User: The target is UPF0235 protein H7X92_02315 from Hyphomicrobiales.

Target sequence: MFTLRKTPYQRAENGVVLFVRLTPKSSRDQVESVGGADDQFWVNARVRAVPENGKANEALCALVAEWIGSPPSTISLQAGGKSRAKQVLIAGDANKFAARLDERIAMLNDKNY

Starting minibinder: DKTMLIFIYLYFPKDDEKGMEKAVKYFEELAKKLGMKATIWYTLIEINGKEYYFLVIALKKKLQ

A model of the two together, with the target as the first chain:
Amino acid sequence: MFTLRKTPYQRAENGVVLFVRLTPKSSRDQVESVGGADDQFWVNARVRAVPENGKANEALCALVAEWIGSPPSTISLQAGGKSRAKQVLIAGDANKFAARLDERIAMLNDKNY
Amino acid sequence: DKTMLIFIYLYFPKDDEKGMEKAVKYFEELAKKLGMKATIWYTLIEINGKEYYFLVIALKKKLQ
């Protein structure tokens, strides 16, 4: 049996949408790993910010901007307001940011080693 | 710790799943022969109204 793994992001007309599972009220701000099951994958991220009043969502966007090296104004939440499952738009050249995400994702540490 | 990282990008018409499967098996086997870990992702892309599987193949080896 052969199962393909879909990227934890998707190209869109105006950029790339990153799929994130967010843990708020954590000890640090970090994109730490790739998680998923079946054919649905995401990056796991944590932020110190509390979940209330959009604080965690704001912190997530700032974290993603830093992680991929893009201005904060290009990063916005597309879906997942109160949910831990977030969709984050990285606005710009979709092919450029997809390639950059490939590099960032591949450099995440392997915690099973 | 330094990491060797090689990317290969391939695309296949959506009706050529067998060709895509052969490529996946090929690169998984190649990675094993080279002592590398293969992580293979796909996404769907559209070119002139036609959908393709777009493979992102990452071959990775930690350098000692």
């Amino acid at each position: 049996m052969f199962t393909l793994r879909k990227t934890p992001y998707q190209r869109a007309e105006n950029g790339v949408v990153l799929f994130v599972r967010l843990t708020p009220k954590s000890s640090r701000d970090q994109v730490e790993s790739v998680g998923g099951a079946d054919d649905q994958f995401w990056v796991n991220a944590r932020v110190r910010a509390v979940p209330e009043n959009g604080k965690a969502n704001e912190a997530l966007c700032a974290l993603v901007a830093e992680w991929i090296g893009s201005p904060p104004s290009t990063i916005s939440l597309q879906a997942g307001g109160k949910s831990r499952a977030k969709q984050v738009l990285i606005a710009g050249d979709a092919n450029k940011f997809a390639a950059r995400l490939d590099e960032r994702i591949a450099m995440l540490n392997d915690k099973n080693y | 710790d330094k990491t060797m990282l090689i990317f290969i990008y391939l695309y296949f018409p959506k009706d050529d799943e067998k060709g895509m499967e052969k490529a996946v098996k090929y690169f998984e086997e190649l990675a094993k022969k080279l002592g590398m870990k293969a992580t293979i992702w796909y996404t769907l892309i559209e070119i002139n109204g036609k959908e393709y599987y777009f493979l992102v193949i990452a071959l990775k080896k930690k350098l000692q």

All structures and effects discussed here come from computation, not experiment.

Does F7D reduce binding to the target?

Reply: Yes, predicted binding falls sharply. F7, on the binder's first strand, rests against target D102 and E103, whereas the mutant cannot be placed reliably. Aspartate probably loses that packing and repels both acidic residues.

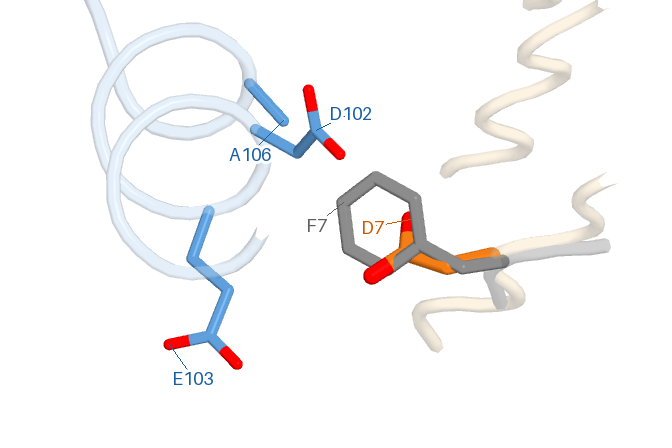
F7D, overlaid on the reference pose, with the old side chain gray, the new one orange, and target D102, E103 and A106 blue. In every panel, a dashed line is a polar contact in that particular model; some don't hold up in repeat predictions, and the text doesn't count them.

User: Suppose T3I and F54K are introduced together. What happens to binding?

Reply: It probably weakens. Binder position 3 keeps its contact with target M107, and binder K62 gains one with target Y113, but position 54, on the third strand, stops brushing target R11. Lysine may repel that arginine, though this pair cannot assign blame.

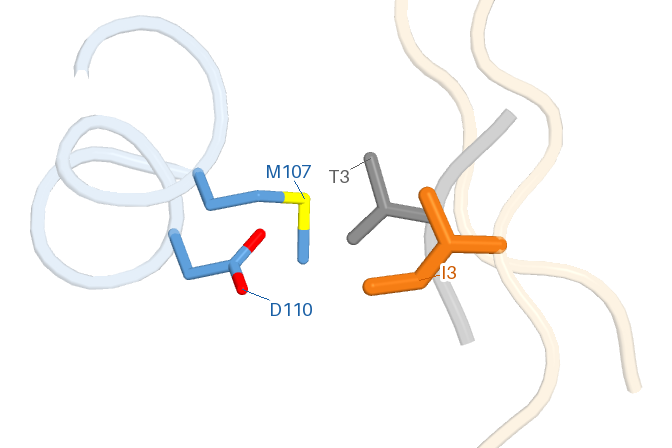
T3I with target M107 and D110.

User: Does L5A compromise binding relative to the reference, the best design so far?

Reply: Yes, severely, in the prediction. The binder's first-strand L5 lies against target helix residues A106 and M107. Alanine only grazes M107 and seems too short to cover this hydrophobic patch.

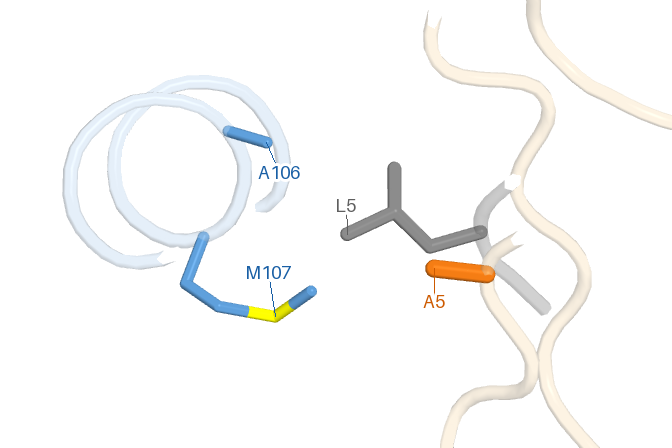
L5A with target A106 and M107.

User: Do W41L and K60F reduce binding?

Reply: Yes, they are predicted to reduce it. W41, on the binder's second strand, spans target R5 through P8, V34 and F41, while leucine reaches only R5 through T7. K60F trades a hydrogen bond to the target's A106 backbone for packing against M107, and binder Y9 loses its hydrogen bond to target D102. Either mutation could be responsible.

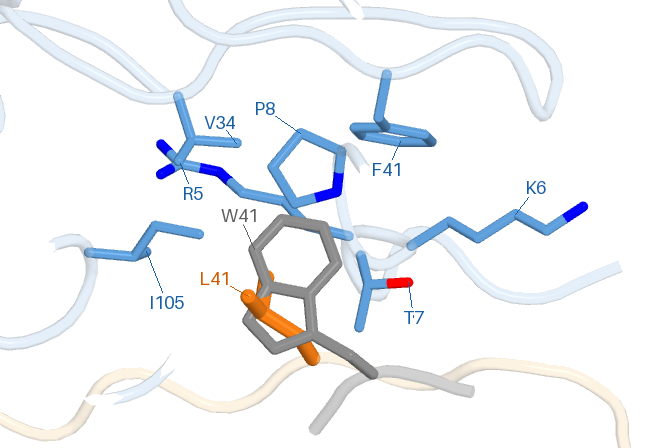
W41L with target R5 through P8, V34, F41 and I105.

User: What happens if F7I is introduced?

Reply: Binding likely improves, and this mutant becomes the reference. Isoleucine meets target D102 and E103 just as phenylalanine does, so the contacts don't explain the gain. Its beta-branched shape may suit the strand better.

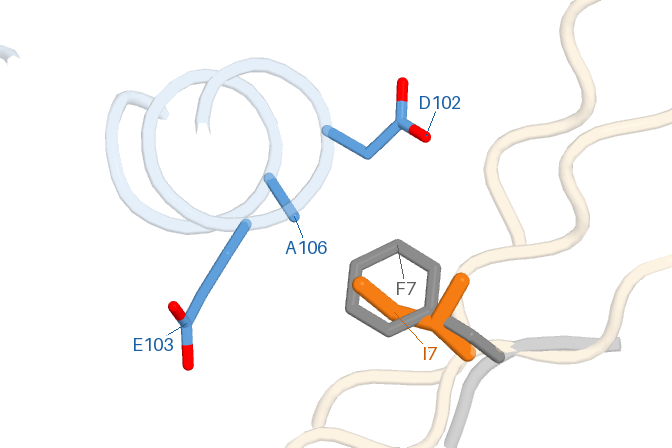
F7I with target D102, E103 and A106.

User: Does W41Y compromise binding relative to this reference?

Reply: No, predicted binding roughly matches it, and W41 stays. Tyrosine still covers target R5 through P8, exchanging V34 and F41 for I105. Another large aromatic ring apparently serves here.

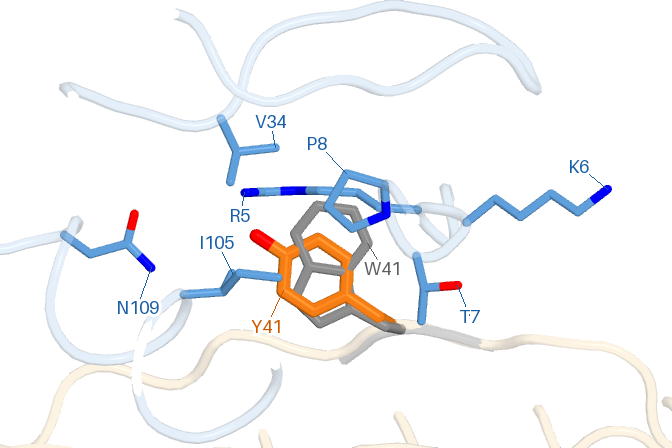
W41Y with target R5 through P8, V34 and I105.

User: Do T3I and I7M reduce binding?

Reply: Yes, modelled binding drops steeply. Binder position 3 still meets target M107, but position 7 keeps only target D102, losing E103. Binder Y9 loses its hydrogen bond to D102, and binder W41 exchanges target K6 and P8 for A106. The pair seems to shift the wider interface.

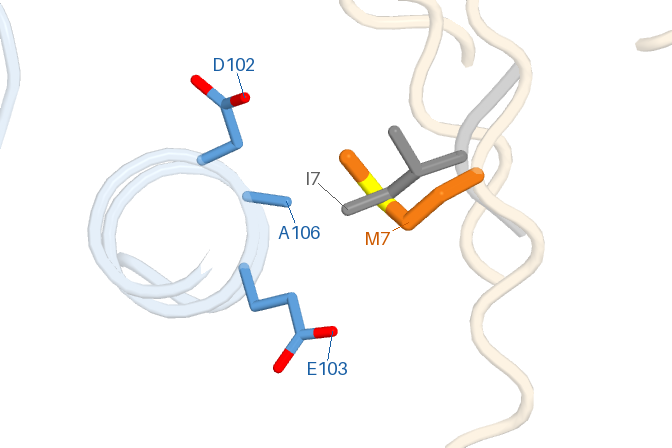
I7M with target D102, E103 and A106.

User: Suppose the binder takes T39M and I45V. How does binding respond?

Reply: It likely improves, and both mutations enter the reference. On the second strand, T39 only skims target R5, whereas methionine reaches target V34, F41, I105 and A106. Binder A58 also gains contact with A106, although binder W41 loses target R5 and K6. Position 45 has no stable contact before or after. Hydrophobic burial by methionine is a plausible cause, but neither mutation is isolated.

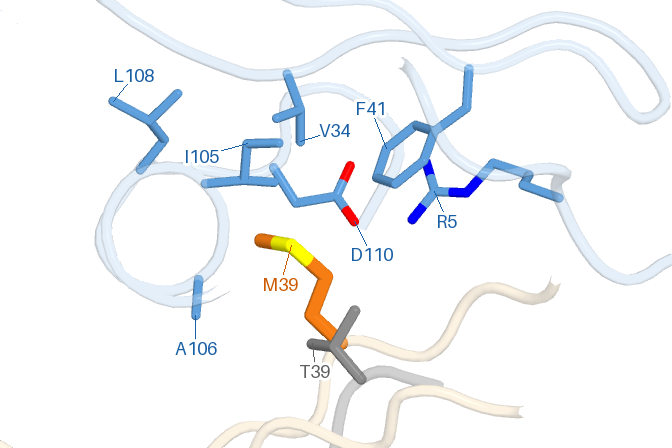
T39M with target R5, V34, F41, I105 and A106.

User: Does L5V compromise binding relative to the reference?

Reply: Yes, it is predicted to. Valine only brushes target A106 and M107, and binder K60 loses a hydrogen bond to the M107 backbone. Being hydrophobic seems insufficient without leucine's reach.

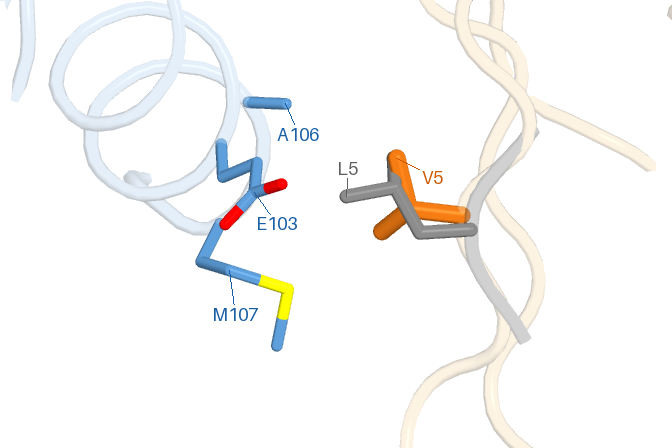
L5V with target E103, A106 and M107.

User: Does Y42V reduce binding?

Reply: No, predicted binding holds, though Y42 stays. This second-strand tyrosine lies against target L4, R5 and K6, with backbone hydrogen bonds to R5 and T7. Valine keeps the R5 bond and meets target F2 and L4, so the ring appears dispensable.

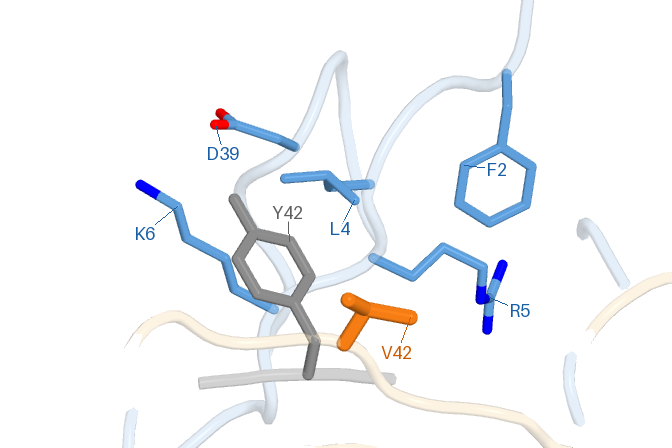
Y42V with target F2, L4, R5 and K6.

User: Suppose T3I is introduced alone. What happens?

Reply: Probably very little, so T3 stays. Both side chains contact target M107. This suggests that F54K and I7M drive the losses in the earlier pairs, although those mutants have different backgrounds.

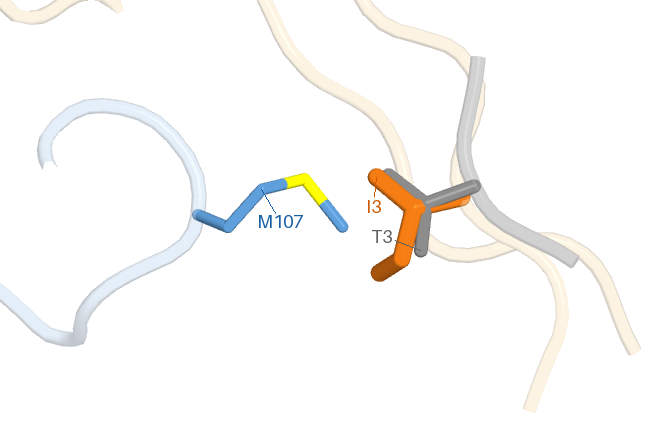
T3I with target M107.

User: Does Y42R compromise binding against the reference?

Reply: Yes, the predicted loss is large. Tyrosine pairs with the target backbone at R5 and T7, while the mutant has no dependable placement. Arginine would bring positive charge beside target R5 and K6, so repulsion may explain why it fares worse than valine.

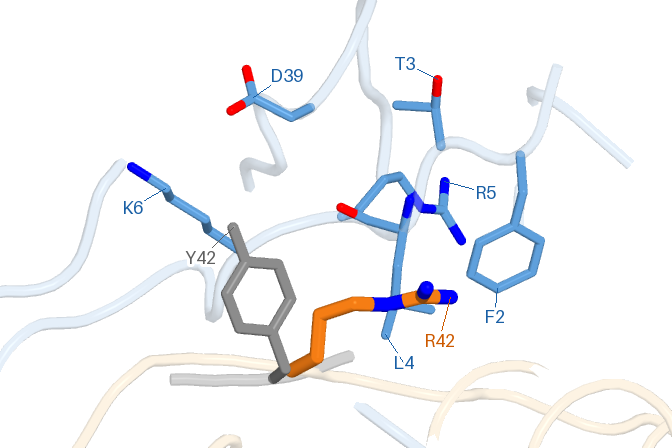
Y42R, overlaid on the reference pose, with target F2 through K6 and D39.

User: Does L5S reduce binding?

Reply: Yes, computed binding is far weaker. Small, polar serine scarcely reaches target A106 and M107, and binder M39 slips off target V34, F41 and I105. As with alanine, the hydrophobic patch is probably left poorly covered.

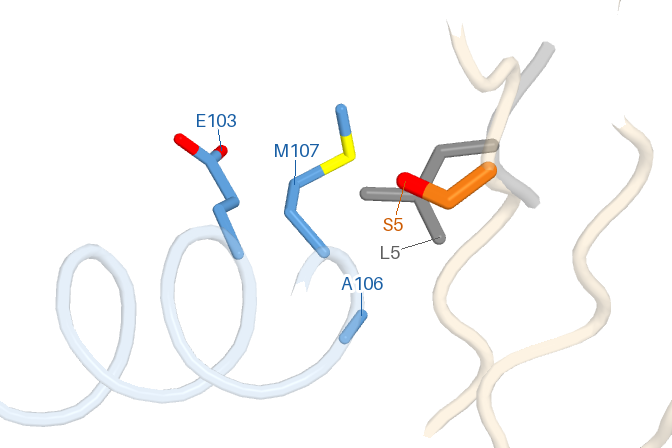
L5S with target E103, A106 and M107.

User: What happens to binding with L5I and T43V?

Reply: It probably weakens greatly. Isoleucine still contacts target A106 and M107, and binder position 43 grazes target T7 either way. Elsewhere, binder T3 loses M107, and binder M39 loses target V34 and F41. The local contacts don't explain so large a drop, and neither mutation can be singled out.

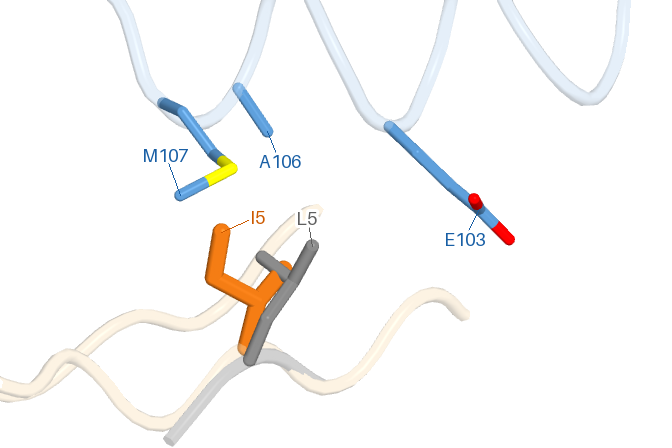
L5I with target E103, A106 and M107.

User: Does I40T compromise binding relative to the reference?

Reply: No, it is predicted to be about level, and I40 stays. Either side chain reaches target L4 from the second strand, and binder I7's lost contact with target E103 has little apparent cost.

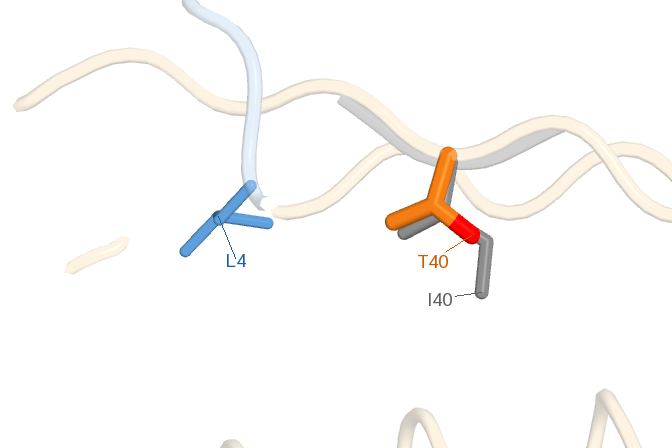
I40T with target L4.

User: Does T3Y reduce binding?

Reply: No, binding is expected to hold, and the reference is unchanged. Tyrosine meets target M107, as threonine and isoleucine do, suggesting a permissive position.

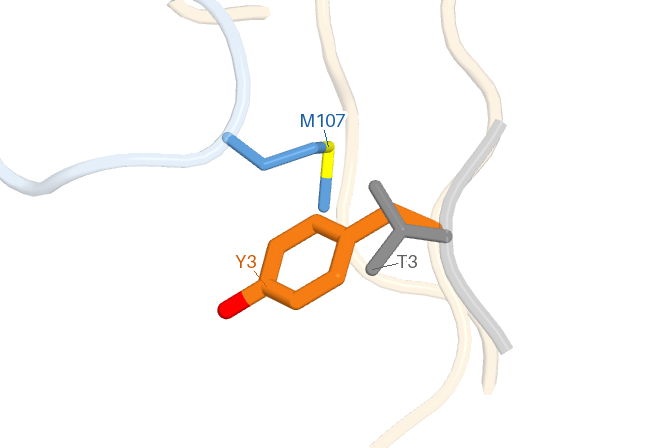
T3Y with target M107.

User: Suppose E21D is introduced. What becomes of binding?

Reply: It probably weakens. E21, in the binder's helix, leans on target F2, while aspartate makes no lasting contact. Binder M39 also leaves target V34, F41 and I105 for Y113. Charge is unchanged, so shorter reach or aspartate's poorer fit in helices may be responsible.

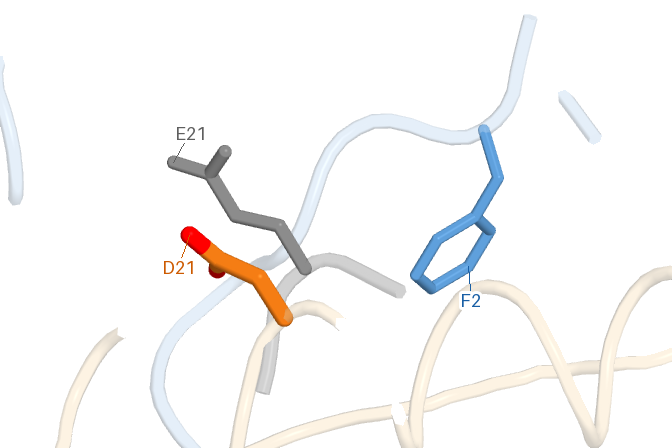
E21D with target F2.

User: Does F54Q compromise binding relative to the reference?

Reply: No, it's a predicted improvement and becomes the reference. Phenylalanine has no stable target contact in this background, while glutamine lightly touches target R11. Binder Y9, E21 and W41 gain packing against target D102, L4 and R5 respectively, though other contacts lapse. A neutral polar group may suit the arginine's surroundings better than a ring or lysine's charge, but so faint a contact is thin evidence.

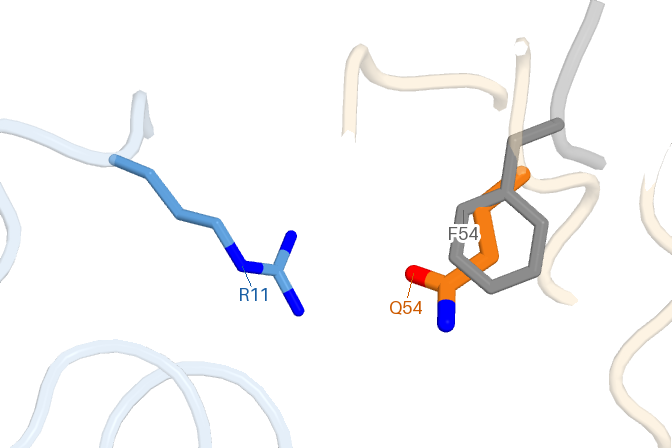
F54Q with target R11.

User: Which design is best overall, and what does this target want from a binder?

Reply: The best carries F7I, T39M, I45V and F54Q. It has a confidently modelled interface and is predicted to bind far better than the start.

Final sequence: DKTMLIIIYLYFPKDDEKGMEKAVKYFEELAKKLGMKAMIWYTLVEINGKEYYQLVIALKKKLQ

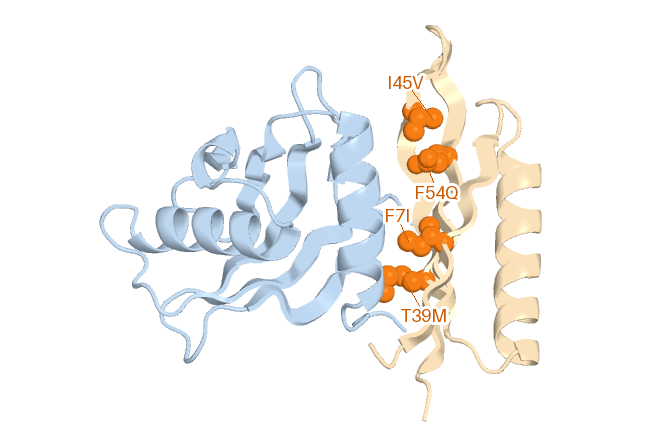
The final complex, with the target pale blue, the binder pale orange and side chains that differ from the start as orange spheres.

Against the target helix, the predictions favor leucine at binder position 5, beside target A106, and isoleucine at 7, against target D102 and E103. Binder Y9 and K60 add hydrogen bonds to D102 and the A106 backbone respectively.

On the binder's second strand, they favor a large aromatic at 41 across target R5 through P8, and tyrosine or valine at 42, whose backbone pairs with the target's. Binder M39 and V45 are favored as a pair, with methionine finally lying against target I105, A106 and D110, and valine against target R11. Elsewhere, they prefer glutamate at binder 21 near target F2 and glutamine at 54 near target R11, while binder positions 3 and 40 tolerate the changes tried.

They argue against shortening binder L5 or E21, and against placing like charges together, above all aspartate at binder 7 or arginine at 42.